# Mutating a minibinder against a META domain-containing protein

The target was a META domain-containing protein from a Flavobacteriaceae bacterium.

Target sequence: MFKYIFISVLSLVTLKTCKIIPANLDNSQVKVAQAEVKGTWKVIHIQGIDSLSKKPTLTFDTENKRVNGNAGCNRYNATYTIKDSLITFGPALSTKMYCNNMNIEKQFLGLLKKVSYFKFENFNLVFLSTTSEKLLTLSAIEE

Starting binder sequence: GFYQLNDLSMEELEEYFKYGVDFEDALEYFENNPDFELLEEEEGFYIYYRKSKDVYIVIEEEDGIWYIEFYKYEN

Backbone model:
């Protein structure tokens, strides 16, 4: 008898004092939906490159399963396949104009062929090797 | 002599990338379009001539990346 009365009073007090927080968490999860493998991204980190004087771009063409963008000053394109957390890129086709910092373009395009999975970290898209090394980190570009 | 075209518009580049995003698709597109004539073929290196545009197209592989370059010839 007393045990149930005591629990009932505690429940009312805790509901009144704790309450009321948080429809906002649901709204936060809706915004996390922007962390999808689609749209346009800029590369903010490349394994083996300390500082990016130019940031490659990568746009998903989800209808045709292709990526395209700028590796620096050259345009490139590649096919991709995706299933769950797995993503792989076919051989890139790129223009070959000479420009400063060609090492960024070569490293970026060379690393794309080593990508085996992706994950999201703080809304960034991270591409990983077969051994889970971080190869590329990309940030979304809003249009 | 030959000189490289570096000022193709995005629309011009899109034609080549739309049909030739992968090396095998690129070769199939050029082979099946009579506007293109294959001038040279060896492993990892191809030259096409595009008749309607008077443009030479070099496709070459370097370290697992395929490159496409465009040239004109002027006397």
């Amino acid at each position: 008898m007393f045990k149930y009365i005591f629990i009932s009073v505690l429940s009312l007090v805790t509901l009144k004092t704790c309450k009321i927080i948080p429809a906002n968490l649901d709204n936060s999860q809706v915004k996390v939906a922007q962390a999808e493998v689609k749209g346009t991204w800029k590369v903010i980190h490349i394994q083996g490159i300390d500082s990016l004087s130019k940031k490659p771009t990568l746009t998903f063409d989800t209808e045709n399963k292709r990526v395209n963008g700028n590796a620096g000053c050259n345009r490139y394109n590649a096919t991709y396949t995706i299933k769950d957390s797995l993503i792989t890129f076919g051989p890139a086709l790129s223009t070959k104009m000479y420009c400063n910092n060609m090492n960024i373009e070569k490293q970026f395009l060379g690393l794309l062929k080593k990508v085996s999975y992706f994950k999201f970290e703080n809304f960034n898209l991270v591409f990983l090797s077969t051994t889970s090394e971080k190869l590329l980190t990309l940030s979304a570009i809003e249009e | 002599g030959f000189y490289q075209l570096n000022d193709l518009s995005m629309e011009e580049l899109e034609e080549y990338f739309k049909y030739g995003v992968d090396f095998e698709d690129a070769l199939e597109y050029f082979e099946n379009n009579p506007d293109f004539e294959l001038l040279e073929e060896e492993e990892g290196f191809y030259i096409y001539y595009r008749k309607s545009k008077d443009v030479y197209i070099v496709i070459e592989e370097e370290d697992g990346i395929w490159y496409i370059e465009f040239y004109k010839y002027e006397n």

Binding was never measured; every structure and outcome described here was a computational prediction.

## Candidate 1: N6D, K18F, E24D

The mutations were N to D at position 6, K to F at position 18 and E to D at position 24. Loop residue N6 had rested on target M97, K18's backbone had hydrogen-bonded to target R66, and E24 had lacked a lasting contact.

Built from the starting design, the first incumbent, this candidate was predicted to be the weaker binder. D6 kept its contact, but F18 lost the hydrogen bond, a possible cause.

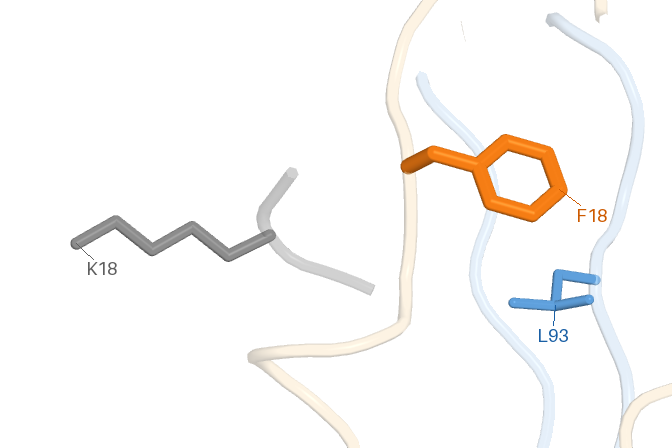
K to F at position 18 near target L93, old binder overlaid on the new pose, with the old side chain gray, the new orange and the target blue. Only one of the repeated predictions is pictured each time, with dashes for its possible hydrogen bonds; the text counts only contacts that most of the models share.

## Candidate 2: K18F, I68F, E69S

K to F at position 18 returned with two mutations in strand 5: I to F at position 68 and E to S at position 69. I68 had touched target L93 and T95 and paired with the S94 backbone; E69 had lain against target K96.

The candidate was expected to bind less tightly than the incumbent. F68 added backbone pairing with target K96 but lost T95, S69 only grazed K96, and F18 again disengaged. The lost packing may have outweighed the extra pairing.

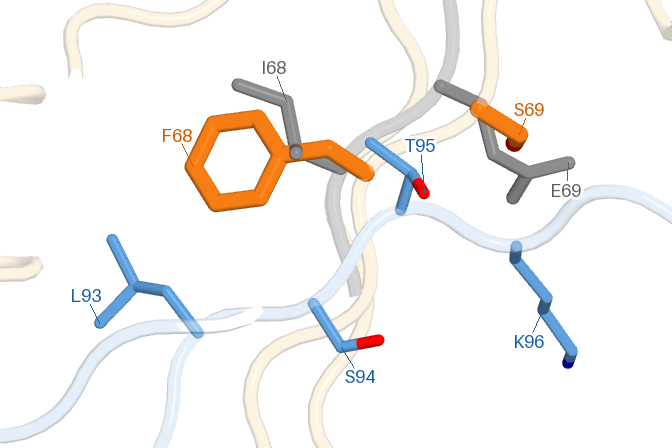
I to F at position 68 and E to S at position 69, beside target L93 to K96.

## Candidate 3: N6D, F17R, Y67F

N to D at position 6 accompanied F to R at position 17 and Y to F at position 67. N6 had contacted target M97, F17 target R66, R75, N77 and L93, and Y67 target S94 and K96.

The modelled grip loosened greatly, and no reliable pose emerged. Repulsion between the new arginine and the target's arginines was one possible reason.

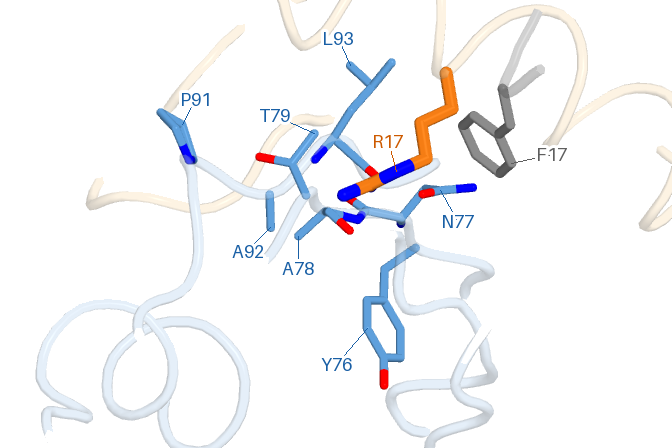
F to R at position 17, overlaid on the earlier pose near target N77 and L93.

## Candidate 4: Q4K, K18Q, E62A

This candidate carried Q to K at position 4, K to Q at position 18 and E to A at position 62. Q4 had hydrogen-bonded to the target K96 backbone and K18 to target R66, while E62 in strand 4 had formed a salt bridge with K96.

The main result was a much weaker predicted interaction. Both hydrogen bonds survived, but the bridge vanished. Removing an acid and adding a base near a target lysine probably spoiled the charge match.

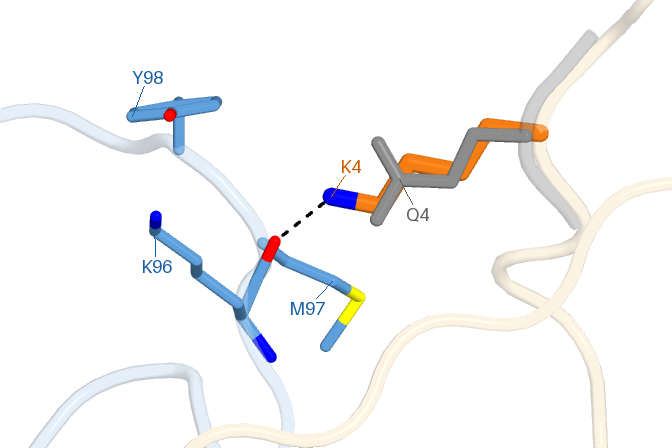
Q to K at position 4, beside target K96, M97 and Y98.

## Candidate 5: K18F, V21G, A26L

K to F at position 18 was combined with V to G at position 21 and A to L at position 26. K18 had bonded to target R66, loop residue V21 had touched target R66, N77 and T79, and A26 in helix 2 had stood clear.

In the model, the binder appeared better at binding, and it became the incumbent. F18 kept the backbone bond, G21 paired with the target P91 backbone, L26 grazed target L93, and binder E14 gained a salt bridge to target R66. Glycine may have let the loop settle differently, though no mutation was isolated.

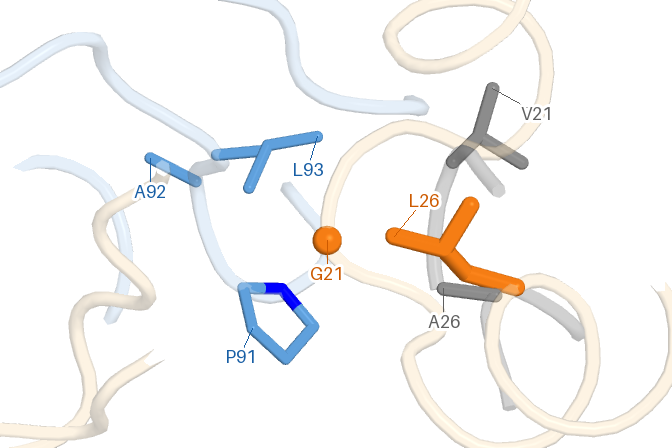
V to G at position 21 and A to L at position 26 near target P91 to L93, old binder overlaid on the new pose.

## Candidate 6: L13H, D63N

The mutations were L to H at position 13 and D to N at position 63. In the incumbent, L13 of helix 1 had leaned on target T95, and D63's backbone had bonded to target K113.

The resulting candidate was predicted to be by far the weaker binder. No dependable pose was found, so contacts could not explain why.

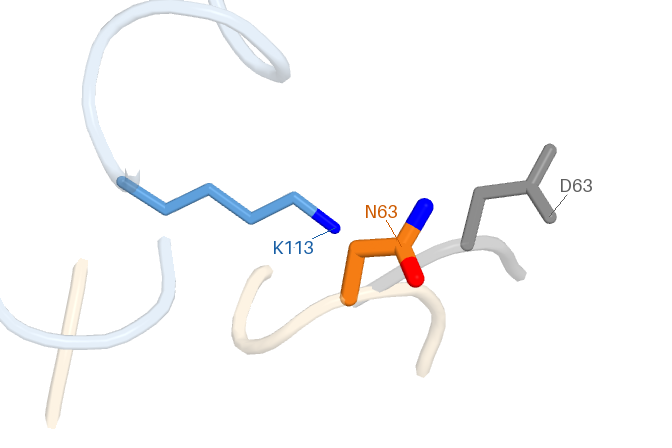
D to N at position 63, overlaid on the earlier pose near target K113.

## Candidate 7: G21D, I65L

G to D at position 21 came with I to L at position 65. G21 had paired with target P91, and I65 in strand 5 had met L109 on a target helix.

This candidate was expected to bind far less tightly, and its placement was uncertain. Aspartate may have restricted the loop, or leucine's different branching may have fitted the helix poorly.

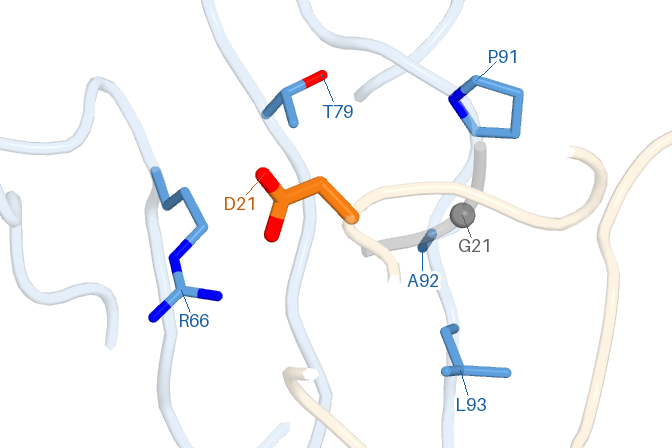
G to D at position 21, overlaid on the earlier pose near target R66 and P91.

## Candidate 8: Y16F, I65G

Next came Y to F at position 16 and I to G at position 65. Y16 had brushed target L93, while I65 had sat against target L109.

The computed grip loosened sharply. F16 still brushed L93, but G65 only skimmed target P91 and A92, the binder shifted, and its E14 bridge broke. Deleting the isoleucine side chain probably removed a hydrophobic anchor.

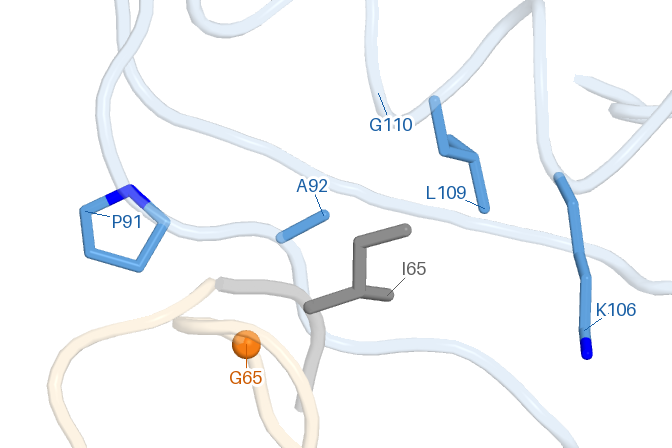
I to G at position 65, with target P91, A92 and L109.

## Candidate 9: F17G, F23I

This candidate carried F to G at position 17 and F to I at position 23. F17 had bonded to target R66 and covered target R75, Y76, N77 and L93; F23 in helix 2 had made no stable contact.

The pair strengthened the predicted interaction and was carried forward. The binder shifted: G17 left the interface, I23 grazed target L93, and F18 moved onto target R75, L93 and S94. The neighbouring ring apparently took over the vacated surface, offsetting losses that included the binder's E14 bridge.

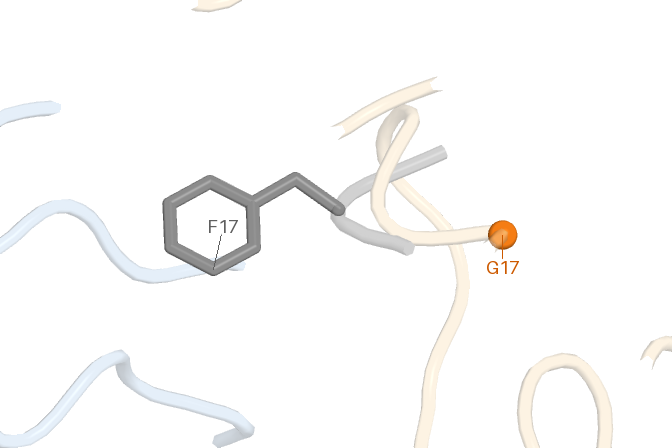
F to G at position 17, old binder overlaid on the new pose, with no target residue near enough to draw.

## Candidate 10: L8F, F18Y

Two loop residues changed, L to F at position 8 and F to Y at position 18. L8 had skimmed target M97, and F18 had spanned target R75, N77 and L93 to T95.

In the model, this left the binder worse at binding. F8 remained marginal, while Y18 hydrogen-bonded to target N77 and the L93 backbone but packed against L93 alone. Satisfying its hydroxyl may have pulled the ring from a broader seat.

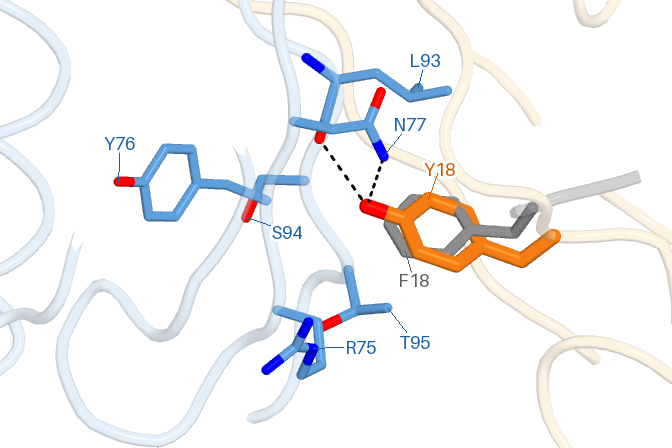
F to Y at position 18, among target R75, N77 and L93.

## Candidate 11: S9T, G20F, I68F

The mutations were S to T at position 9, G to F at position 20 and I to F at position 68. S9 had stood clear, G20 had grazed target R66 and N77, and I68 had touched target T95 while pairing with S94 and K96.

Built from the incumbent, this was predicted to be much the weaker binder. F20 reached target N68 and N77, and F68 traded target T95 for L93, but binder D22, D25 and L26 lost contacts. The added bulk plausibly displaced the start of helix 2.

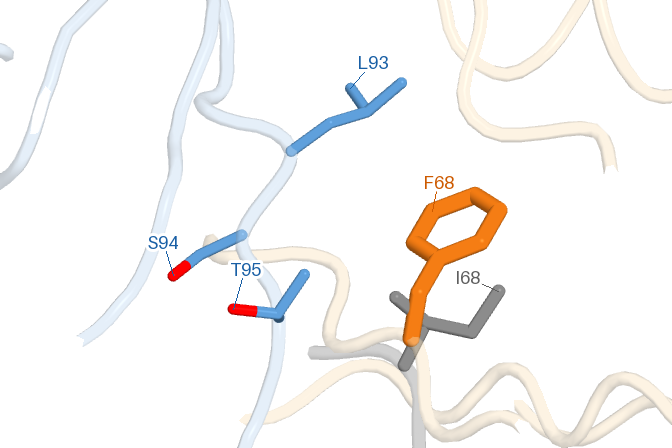
I to F at position 68, beside target L93, S94 and T95.

## Candidate 12: L8M, D63W, I65Y

L to M at position 8 joined D to W at position 63 and I to Y at position 65. L8 had brushed target M97, D63 had bonded to target K113, and I65 had contacted target A92 and L109.

Binding was expected to be far less tight than the incumbent's. M8 and W63 preserved the earlier contacts, but Y65 lost target L109, suggesting that its larger, more polar ring fitted poorly.

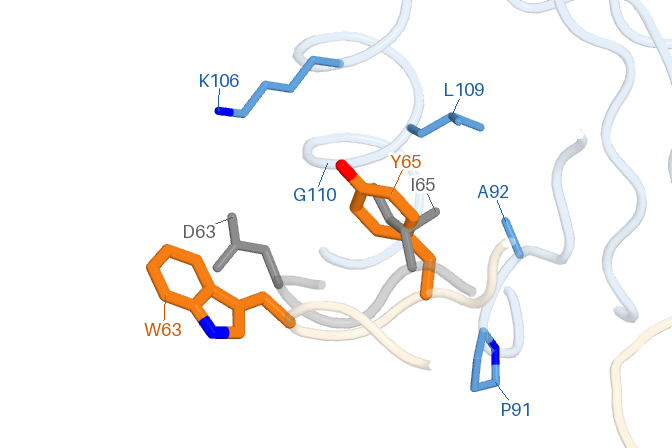
I to Y at position 65 and D to W at position 63, near target A92, K106 and L109.

## Candidate 13: D7F, G21W, I68N

This candidate combined D to F at position 7, G to W at position 21 and I to N at position 68. D7 had lightly touched target M97, and G21 target R66, N77 and L93; I68 had rested on target T95.

The predicted grip slackened greatly. F7 stayed peripheral and W21 engaged target R66 and N77, while N68 kept its backbone pairing but lost its packing. A polar group at this nonpolar site, or a stiffer loop, could have been responsible.

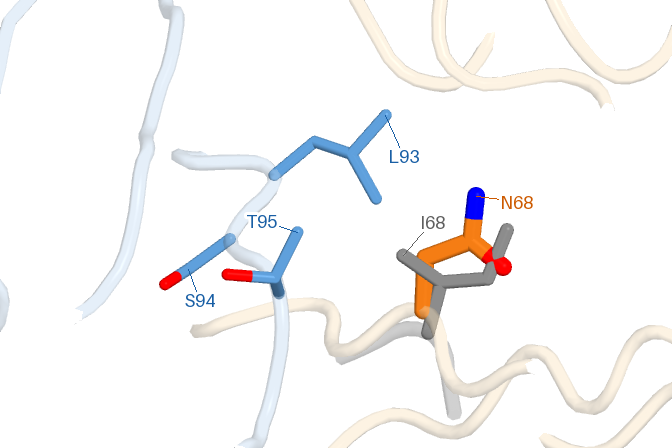
I to N at position 68, beside target L93, S94 and T95.

## Candidate 14: G20F, I65F, E69N

G to F at position 20 accompanied I to F at position 65 and E to N at position 69. G20 had skimmed target R66 and N77, I65 had met target A92 and L109, and E69 target K96.

Together they greatly weakened the computed interaction. F20 bonded to target N77, F65 lay on target L109 and G110, and N69 bonded to the target K96 backbone. However, binder D25 lost its bridge to target R66, and binder D63 and I68 each lost a backbone bond, perhaps the price of accommodating two rings.

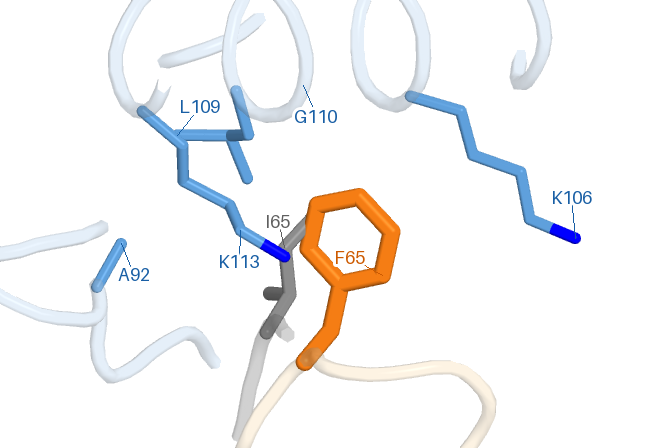
I to F at position 65, near target A92, L109 and G110.

## Candidate 15: N6Q, Y19D, D25S

The mutations were N to Q at position 6, Y to D at position 19 and D to S at position 25. N6 had touched target M97, Y19 had lacked a regular partner, and D25 had bridged to target R66.

The model showed a binder better at binding, and it became the incumbent. Q6 added packing and a hydrogen bond at target Y98, D19 stayed free, and S25 hydrogen-bonded to R66, which now formed a salt bridge with binder D22. Glutamine's longer reach and the rearranged polar contacts may both have helped.

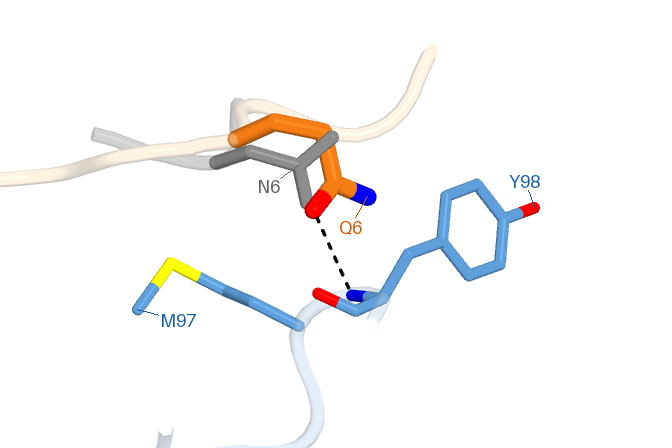
N to Q at position 6, beside target M97 and Y98.

## Candidate 16: D22Q, I23R

D to Q at position 22 came with I to R at position 23. D22 had bridged to target R66 and touched T79, while I23 had rested on target L93.

Derived from the new incumbent, this was predicted to be a far weaker binder. Q22 disengaged, R23 merely grazed target R66, and binder S25 and L26 lost their contacts. Both charge pairing and hydrophobic cover probably suffered.

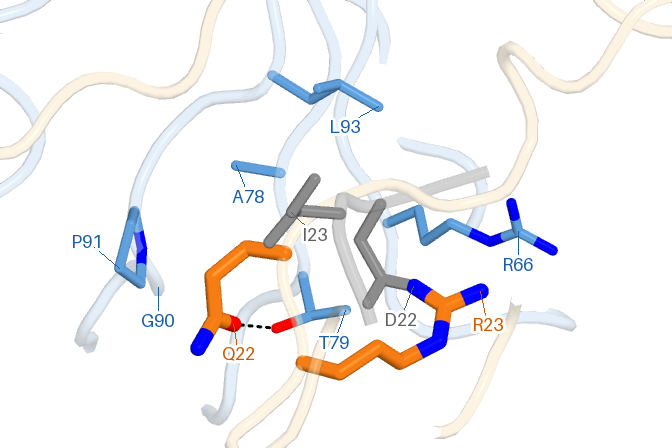
D to Q at position 22 and I to R at position 23, near target R66, T79 and L93.

## Candidate 17: L8Y, E62W, Y67D

This candidate carried L to Y at position 8, E to W at position 62 and Y to D at position 67. L8 had contacted target M97, E62 had bridged to target K96, and Y67 had covered target S94 and K96.

It was expected to bind far less tightly. Y8 gained hydrogen bonds to target C73, R75 and T95, and D67 bridged to K96, but W62 disengaged and binder Q6, D22 and S25 lost contacts. The new polar bonds apparently could not replace the original arrangement.

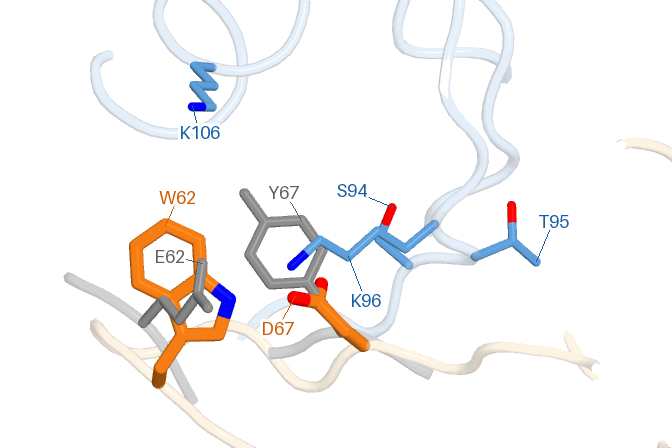
Y to D at position 67 and E to W at position 62, near target S94, K96 and K106.

## Candidate 18: D22M, I23A, I65M

D to M at position 22 joined I to A at position 23 and I to M at position 65. D22 had engaged target R66 and T79, I23 target L93, and I65 target L109.

The modelled grip loosened. M22 spread over target N77 to T79 and A92, and M65 retained L109, but A23 scarcely reached L93, and binder S25 and L26 lost their contacts. The new packing seemingly did not repay the lost salt bridge and thinner cover on L93.

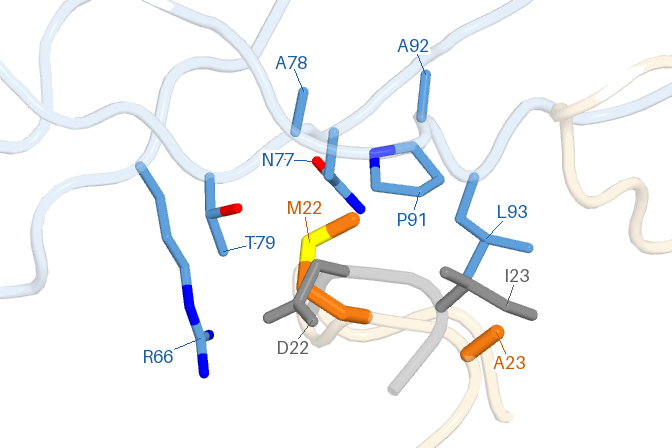
D to M at position 22 and I to A at position 23, near target R66, T79 and L93.

## The final design

Candidate 15 was the best overall and was predicted to bind far better than the start. It held the mutations of candidates 5, 9 and 15, giving Q6, G17, F18, D19, G21, I23, S25 and L26.

Final sequence: GFYQLQDLSMEELEEYGFDGGDIESLLEYFENNPDFELLEEEEGFYIYYRKSKDVYIVIEEEDGIWYIEFYKYEN

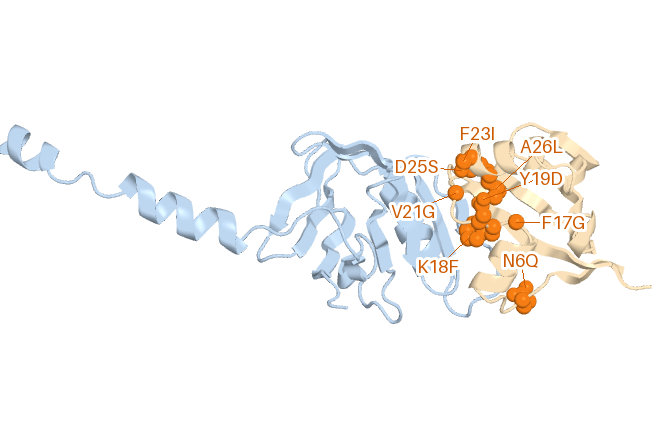
The final complex, target pale blue and binder pale orange, with side chains that differ from the start as orange spheres.

## What the target wanted

Because mutations always came in groups, single-position preferences remained inferences. The predictions favored a binder strand whose W66 and I68 paired with the backbone of target A92, S94 and K96. They favored isoleucine at 65 against target L109, and at 68 against target L93 and T95, with binder F18, I23 and L26 adding hydrophobic cover around L93 and glycines keeping the nearby loop compact.

Around this core, they favored acids facing the target's bases: E60 and E62 for target K96, and D22, assisted by S25, for target R66. Binder Y67 lay along target K96, and Q6 reached target M97 and Y98.

They argued against replacing either strand isoleucine, removing the acids at 22 or 62, placing arginine at 17 or 23, or adding bulky rings at 20 or 21. New contacts alone were a poor guide, since many candidates gained them and were still predicted to bind more weakly.